# Tuning a minibinder against the EH domain of Increased rDNA silencing protein 4

The target is the EH domain of Increased rDNA silencing protein 4 from Yarrowia lipolytica. Its binding site is a mostly helical surface, where hydrophobic side chains lie among arginines and aspartates.

Target sequence: MSGENIGNDDVVVSDQNDAVHGYIVSRLWRRSRLPDERLSDIWELVDRCNDGTLDREGFLVGMWLVDQCLYGRKLPNKVDPRVWGSVGRL

Starting binder, 67 residues in four helices: SESEEEAEEALRSLLSRGPFRRVFERIVDKLSDPKKGEEVLKIIEKKLDKAEPRGYIAALSEAVDAV

Predicted starting complex, target first:
């Protein structure tokens, strides 16, 4: 229980340095040449922090979805929990 | 069941691109650094500006080796 961090306006976690700021994610993903609307869809699918960052898993799945879109595949309505479980091992 | 097939395909795709997965891991490690992340991004962007659009992931892999 992390009671001392109650009321923090960020994610209630201790030392996690795996989050990537959304500003960085946006610039990186735009270089893929995918339309902004597609990139926004990908962000919504993988954004679990709701704090303007992507955690490690969100970034990894997000990059995978960018790659899938570049190969012409359509986005799923929801990322399957088994995908999240797979990336979480790393 | 269509959902399950898509999820299984997605998982297979991720695992079959093992070296590609390592690139993503290195990228997140460097970009999440609060002191160096933006500098790393600028280096990556320079490499991506020189790459052909359809080579985004390959160019990204090359750029990670430079950082």
């Amino acid at each position: 229980m992390s009671g001392e961090n109650i009321g923090n306006d960020d994610v209630v976690v201790s030392d996690q340095n795996d989050a990537v700021h959304g500003y960085i994610v946006s610039r990186l993903w735009r270089r893929s040449r995918l339309p902004d609307e597609r990139l926004s869809d990908i962000w919504e699918l993988v954004d679990r922090c709701n704090d303007g960052t992507l955690d490690r898993e969100g970034f990894l799945v997000g990059m995978w979805l960018v790659d899938q879109c570049l190969y012409g595949r359509k986005l799923p309505n929801k990322v399957d929990p088994r995908v999240w479980g797979s990336v979480g091992r790393l | 069941s269509e959902s399950e097939e898509e999820a299984e395909e997605a998982l297979r795709s991720l695992l079959s691109r093992g070296p590609f997965r390592r690139v993503f891991e290195r990228i997140v490690d460097k970009l999440s650094d609060p002191k160096k992340g933006e500098e790393v991004l600028k280096i990556i962007e320079k490499k991506l500006d020189k790459a052909e659009p359809r080579g985004y992931i390959a160019a990204l892999s090359e750029a990670v080796d430079a950082v």

All structures and binding changes here come from a computer model's assessment of predicted interfaces, and none is measured.

Target residues are always marked as such; all others belong to the binder. At the start, binder helix 2 lies against target F59, L60 and M63, while helix 3 offers acidic side chains to target R27 and R31. Y56 and I57 reach in from helix 4, and L14 from helix 1. Each mutant is made from, and compared with, the reference: the best design so far.

## The arginine patch and helix 3

What happens with E45Q, in helix 3?

Prediction: E45Q is expected to hurt. E45 forms salt bridges with target R27 and R31. Glutamine still lies against both and hydrogen-bonds to the side chain and backbone of target R27. Since the two residues are similar in size, the missing negative charge is the likely cost.

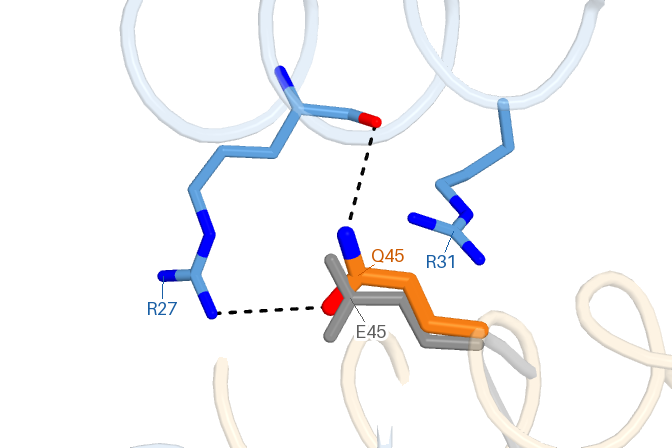
E45Q beside target R27 and R31, with the old side chain in gray, the new one in orange and target residues in blue. Throughout, dashed lines are the polar contacts of just the one model drawn; the description keeps to bonds found in a majority of the models.

What if the same mutation has a partner in helix 1, as S13A/E45Q?

Prediction: This pair is also expected to hurt. Neither serine nor alanine at position 13 keeps a steady hold on the target. Q45 hydrogen-bonds to target R27 and rests on target R31, but both salt bridges are again gone, which probably explains the result.

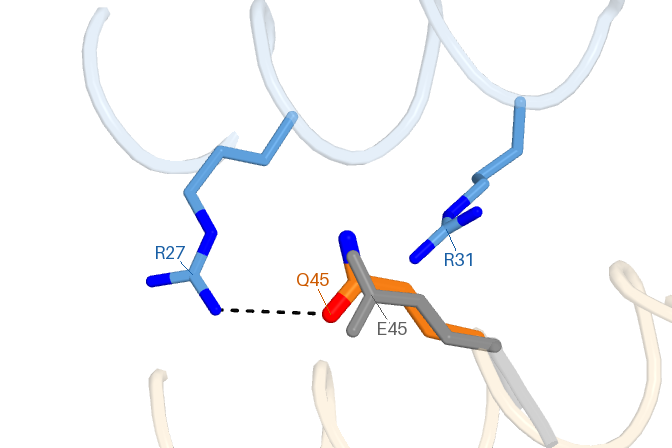
E45Q with target R27 and R31.

## Helices 1 and 2 and the target's C-terminal region

How does L11A/F20Y, spanning helices 1 and 2, fare?

Prediction: It is expected to help, and it becomes the reference. L11 only grazes target V83, and alanine grazes target R82, V83 and S86. F20 brushes target D67, whereas tyrosine has no steady contact. Elsewhere, L14 gains packing on target V87 and E25 on target L60. The benefit may therefore be indirect, and neither mutation can take the credit alone.

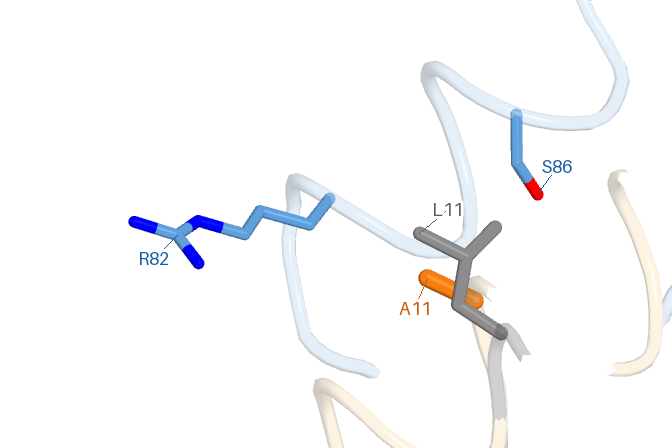
L11A with target R82 and S86.

What does R21Q/E45W do, removing a charge from each of helices 2 and 3?

Prediction: The combination is expected to hurt. R21 hydrogen-bonds to the backbone of target S86 and lies on target V87, while glutamine only skims target R56, L60 and L90. Tryptophan rests against target R27 and R31 but cannot replace the salt bridges of E45, and E38 loses its own bridge to target R27. New contacts, including Y20 on target W64, apparently fail to compensate.

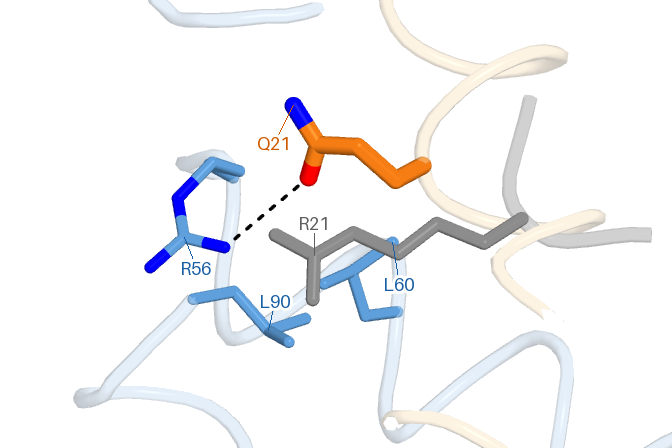
R21Q with target R56, L60 and L90.

And R21Q/I27Y, both in helix 2?

Prediction: This mutant is expected to hurt badly. Q21 again gives up the backbone hydrogen bond to target S86. Position 27 moves from target F59 to target L28, and nearby E25 and V28 lose their packing on target R56. The bulkier tyrosine may disturb how helix 2 sits, though its effect is not isolated.

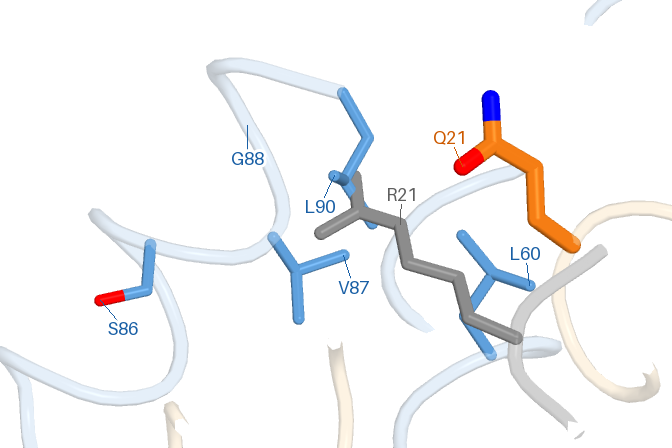
R21Q with target L60, S86, V87 and L90.

Does L15I, in helix 1, make a difference?

Prediction: Essentially no change is expected, so leucine stays. L15 lightly touches target S86, and isoleucine sits more firmly against it. Rearranging a hydrophobic side chain beside this small polar residue seems to offer little.

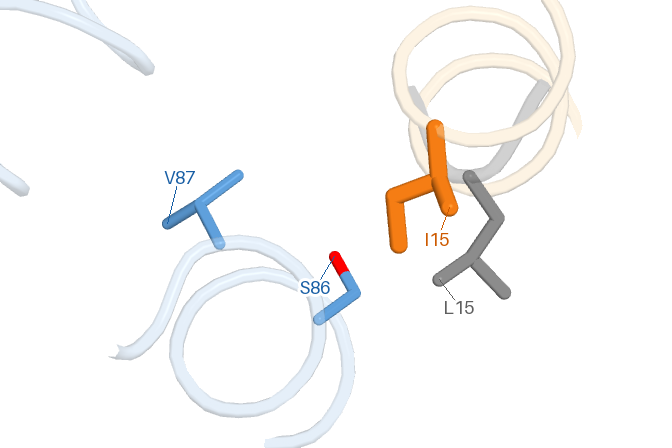
L15I with target S86 and V87.

## The edges of the site and the helix 2 face

What comes of G37R/S61L, in helices 3 and 4?

Prediction: The pair is expected to help, and both mutations are carried forward. G37 scarcely reaches target I24, whereas arginine lies against it and hydrogen-bonds to the backbone of target N8. Position 61 has no steady target contact before or after.

The binder also shifts. Y20 now meets target M63 and W64 and hydrogen-bonds to target D67, while other contacts go, including a salt bridge from E9 to target R73. The gain could come from arginine's reach, the new seating or an effect of leucine on the binder's fold.

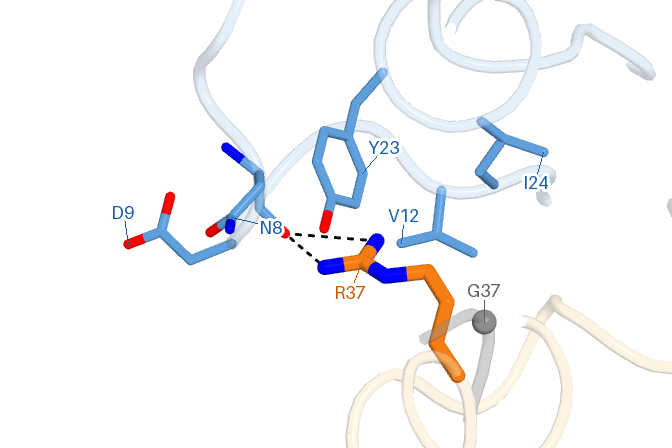
G37R with target N8, D9, V12, Y23 and I24.

How does the new reference respond to E8N/V23K, in helices 1 and 2?

Prediction: These mutations are expected to hurt. E8 has no steady partner here, and asparagine only brushes target W64 and Q68. V23 rests on target F59, a contact that lysine abandons. The binder moves, and Y20 loses its hold on target M63, W64 and D67. A charged side chain plausibly suits the aromatic surface less well than valine does.

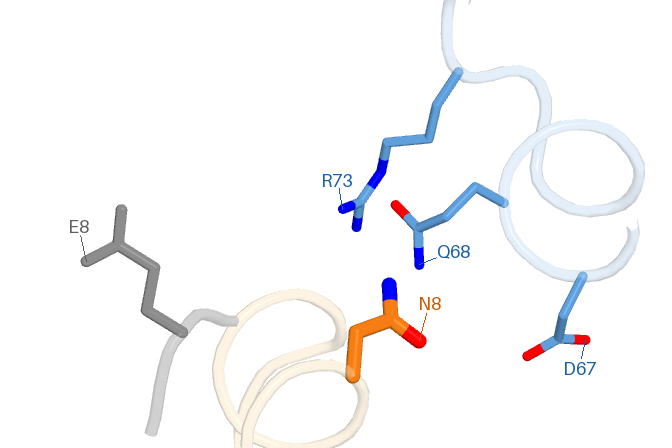
E8N with target D67, Q68 and R73.

What about Y20F/V28L, two conservative changes in helix 2?

Prediction: Together they are expected to hurt. Phenylalanine lacks the hydroxyl that bonds to target D67, and here it also loses contact with target M63 and W64. V28 touches target V13, while leucine lies against target D18, V20, R56 and F59 instead. The larger residue may reseat the helix at the expense of position 20, but this pair cannot separate the two effects.

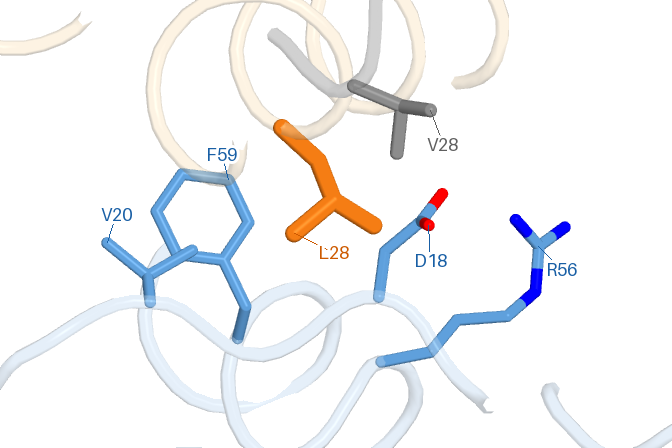
V28L with target D18, V20, R56 and F59.

## The hydrophobic centre and helix 4

What follows from L31A/Y56R, in helices 2 and 4?

Prediction: It is expected to hurt severely. In the reference, L31 rests on target I24. Y56 nestles among target R31, S32, M63, V66 and L70 and hydrogen-bonds to the backbone of target L28. The mutant cannot be placed reliably, so its contacts are unknown. Alanine presumably gives up hydrophobic packing, while arginine would bring a positive charge into a partly nonpolar pocket beside target R31.

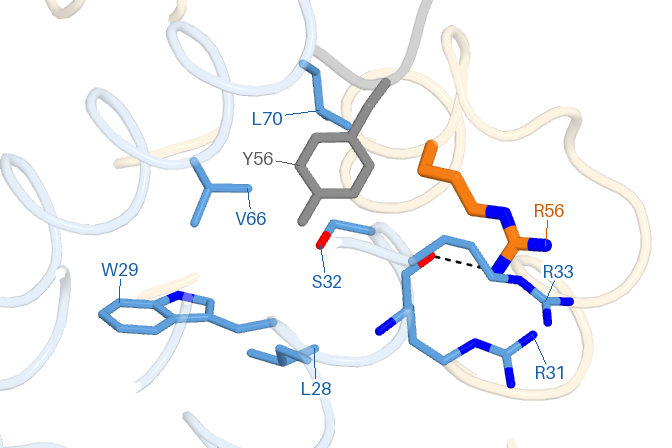
Y56R with target L28, R31, S32, V66 and L70.

How does A7H/I27Y, in helices 1 and 2, turn out?

Prediction: This pair is expected to hurt a great deal. A7 has no steady contact, and histidine merely grazes target V83. I27, which now lies against target V20 and L28, gives way to a tyrosine with no steady partner. Binder L60 also loses target M63. Both mutants containing I27Y fare very poorly, suggesting that this position prefers a compact aliphatic side chain.

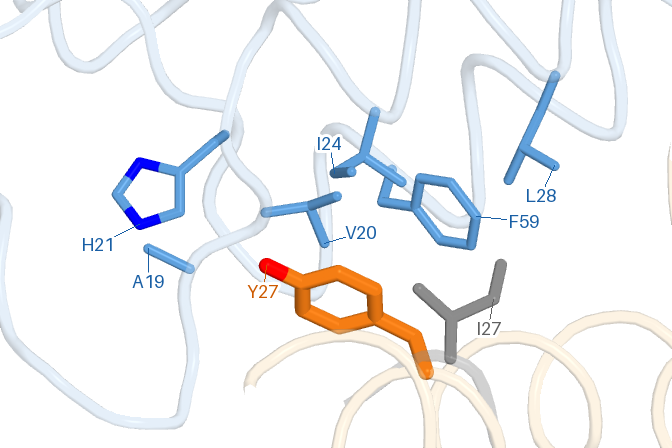
I27Y with target V20, I24, L28 and F59.

What is the effect of E45Y/Y56T, in helices 3 and 4?

Prediction: The mutations are expected to hurt greatly. No trustworthy arrangement of the complex emerges. Tyrosine at 45 cannot keep the salt bridge to target R27, and threonine is probably too short to fill the space Y56 occupies by target V66 and L70. Both mutants that replace Y56 lack a reliable pose, which points to it as an anchor, although neither changes it alone.

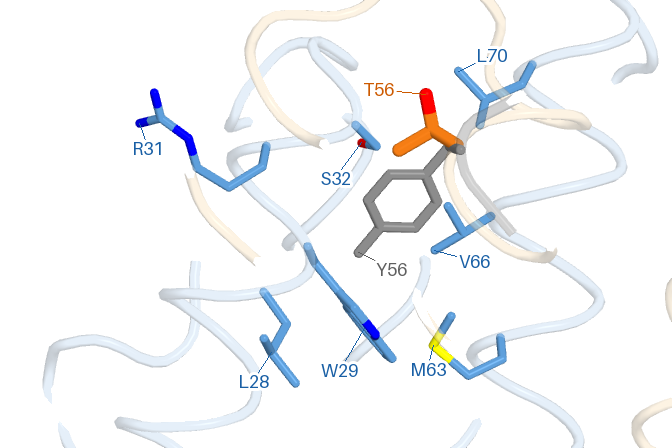
Y56T, laid onto the reference pose, with target L28, R31, M63, V66 and L70.

What happens when Y20F/F24T alters two aromatics in helix 2?

Prediction: Binding is expected to stay about level, and the reference is kept. This time F20 stays against target M63 and W64 and also meets target L60 and D67, without the hydrogen bond. T24 keeps target R56 and F59, trading target D18 and V20 for target L60. In helix 3, L41 adds packing and E45 regains its salt bridge to target R31. The hydroxyl at 20 and the ring at 24 thus seem dispensable when other contacts compensate.

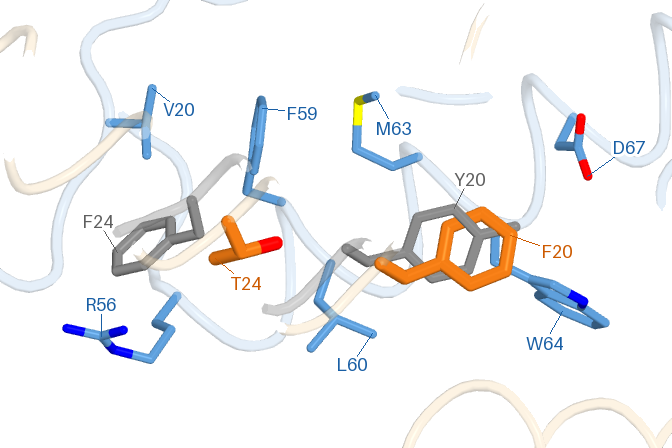
F24T and Y20F with target R56, F59, L60, M63, W64 and D67.

What does V64L, in helix 4, do on its own?

Prediction: V64L is expected to help, and it joins the reference. Neither side chain has a steady target contact. Y20 adds packing on target D67, while binder L60 loses target M63. These contacts do not clearly explain the gain. Leucine favors helices more than valine does, so it may support the binder's own structure.

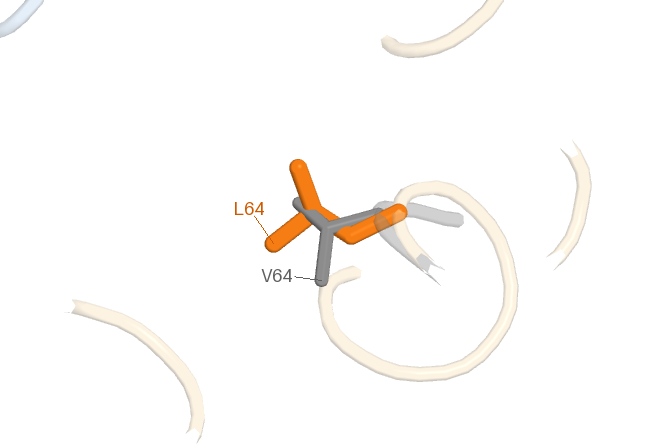
V64L, with no target residue close enough to be drawn.

## Around target D67 and along the flanks

How does Y20H/E38R, in helices 2 and 3, compare?

Prediction: It is expected to hurt sharply. Y20 lies on target M63, W64 and D67 and hydrogen-bonds to the last, whereas the smaller, more polar histidine only brushes target D67. E38 hydrogen-bonds to target Y23 and pairs with target R27. Arginine keeps neither contact, plausibly because like charges repel. Either loss could dominate.

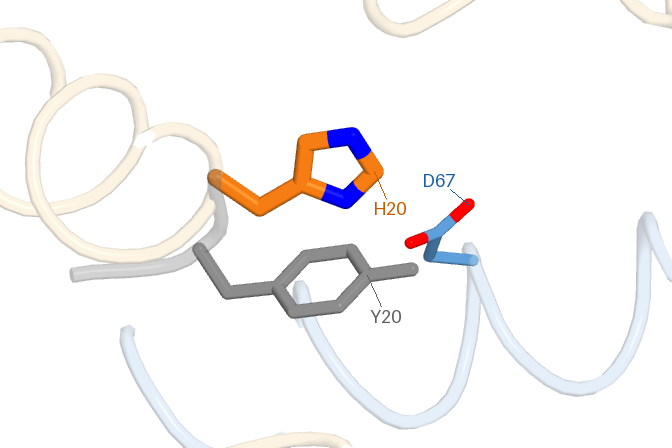
Y20H with target D67.

What about A7P/I57R, in helices 1 and 4?

Prediction: This mutant, too, is expected to hurt badly. Proline makes faint contact with target W64 and V83, where alanine has no steady partner. I57 rests against target D67, but arginine hardly touches it despite their opposite charges, and Y20 loses both its packing and its hydrogen bond there. Arginine may disrupt the local fit, and proline may also distort helix 1.

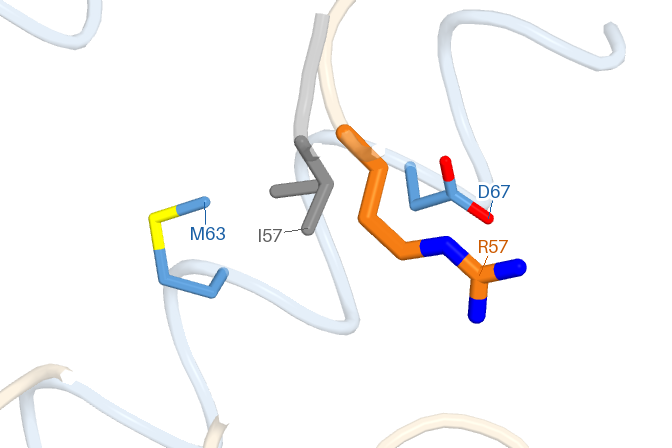
I57R with target M63 and D67.

Does S3P, near the binder's N terminus, matter?

Prediction: It is expected to be neutral and is not kept. Neither residue holds a steady target contact. Proline is often tolerated in a helix's first turn, which may be why it costs nothing evident here.

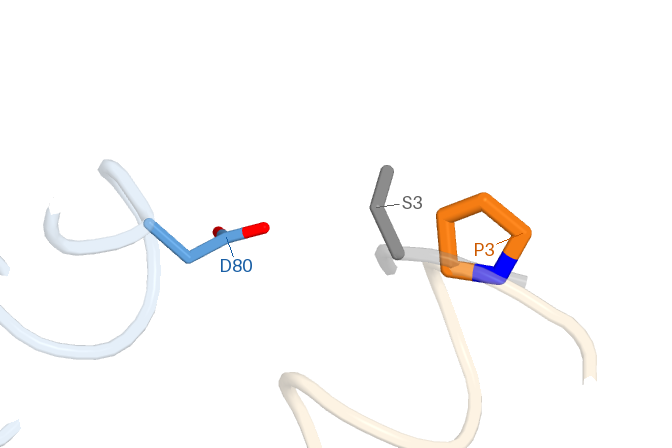
S3P with target D80.

Where does L15R/I57T, in helices 1 and 4, lead?

Prediction: The pair is expected to hurt. L15 skims target S86 and L90, and arginine skims only the former. Threonine replaces the packing of I57 on target D67 with a hydrogen bond. The binder shifts, gaining a salt bridge from E9 to target R73, but Y20 leaves target M63 and V23 leaves target F59. The new contacts apparently do not repay the lost packing.

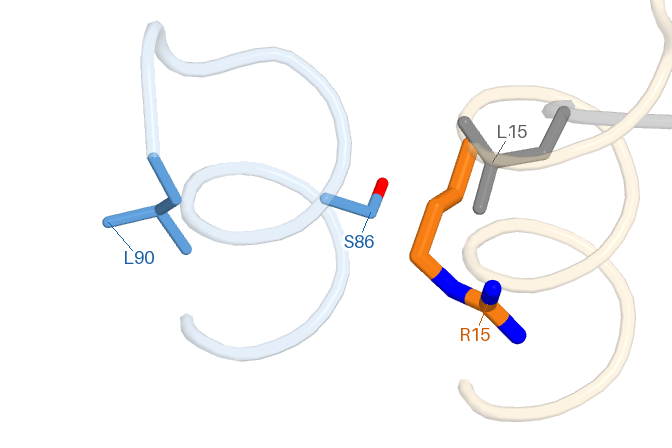
L15R with target S86 and L90.

What does V28F, in helix 2, bring?

Prediction: V28F is expected to hurt. Valine touches target V13, while phenylalanine spreads across target D18, A19, V20, D55, R56 and F59. The binder moves, and Y20 loses its packing on target M63 and W64 and its hydrogen bond to target D67. As in Y20F/V28L, extra bulk at 28 seems to buy local contact at the cost of a more useful one along the helix.

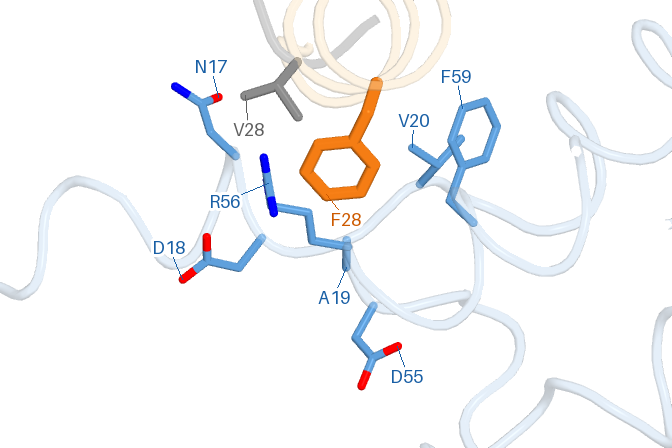
V28F with target D18, A19, V20, D55, R56 and F59.

## The whole interface

The best design carries L11A/F20Y/G37R/S61L/V64L. It is predicted to bind far better than the starting binder, and its interface is modelled with confidence.

Final sequence: SESEEEAEEAARSLLSRGPYRRVFERIVDKLSDPKKREEVLKIIEKKLDKAEPRGYIAALLEALDAV

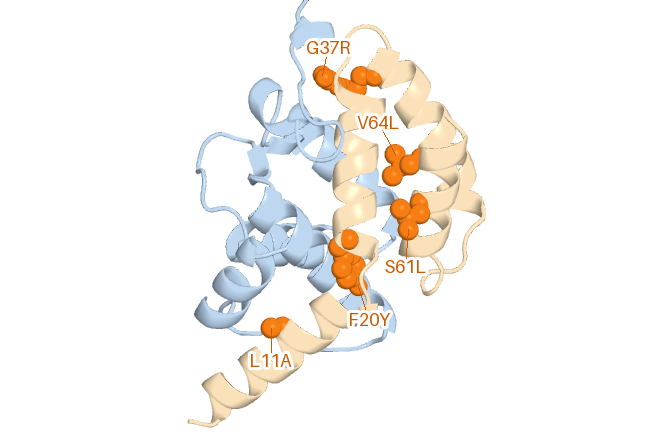
The final complex, with the target in pale blue, the binder in pale orange and side chains that differ from the start as orange spheres.

The predictions favor a hydrophobic centre with tyrosine at binder position 56, where it meets target V66 and L70 and bonds to the backbone of target L28. Position 20 suits a large aromatic ring against target M63 and W64. Tyrosine adds a hydrogen bond to target D67, although phenylalanine is tolerated alongside F24T. Aliphatic side chains at 23, 27, 28, 31 and 57 complete the packing.

Along helix 3, the predictions favor acidic residues facing target R27 and R31. The evidence is clearest for E45, and E38 and D49 make similar salt bridges. Away from the interface, leucine is preferred to valine at 64, while A11, R37 and L61 are supported only as members of pairs.

The predictions argue against removing those acidic charges, replacing Y56, adding bulk at 27 or 28, or putting polar or charged residues at 23 or 57. Apart from E45Q and V28F, these warnings rest on double mutants. Throughout, a side chain's new contacts need to be weighed against what the rest of the binder gives up to accommodate it.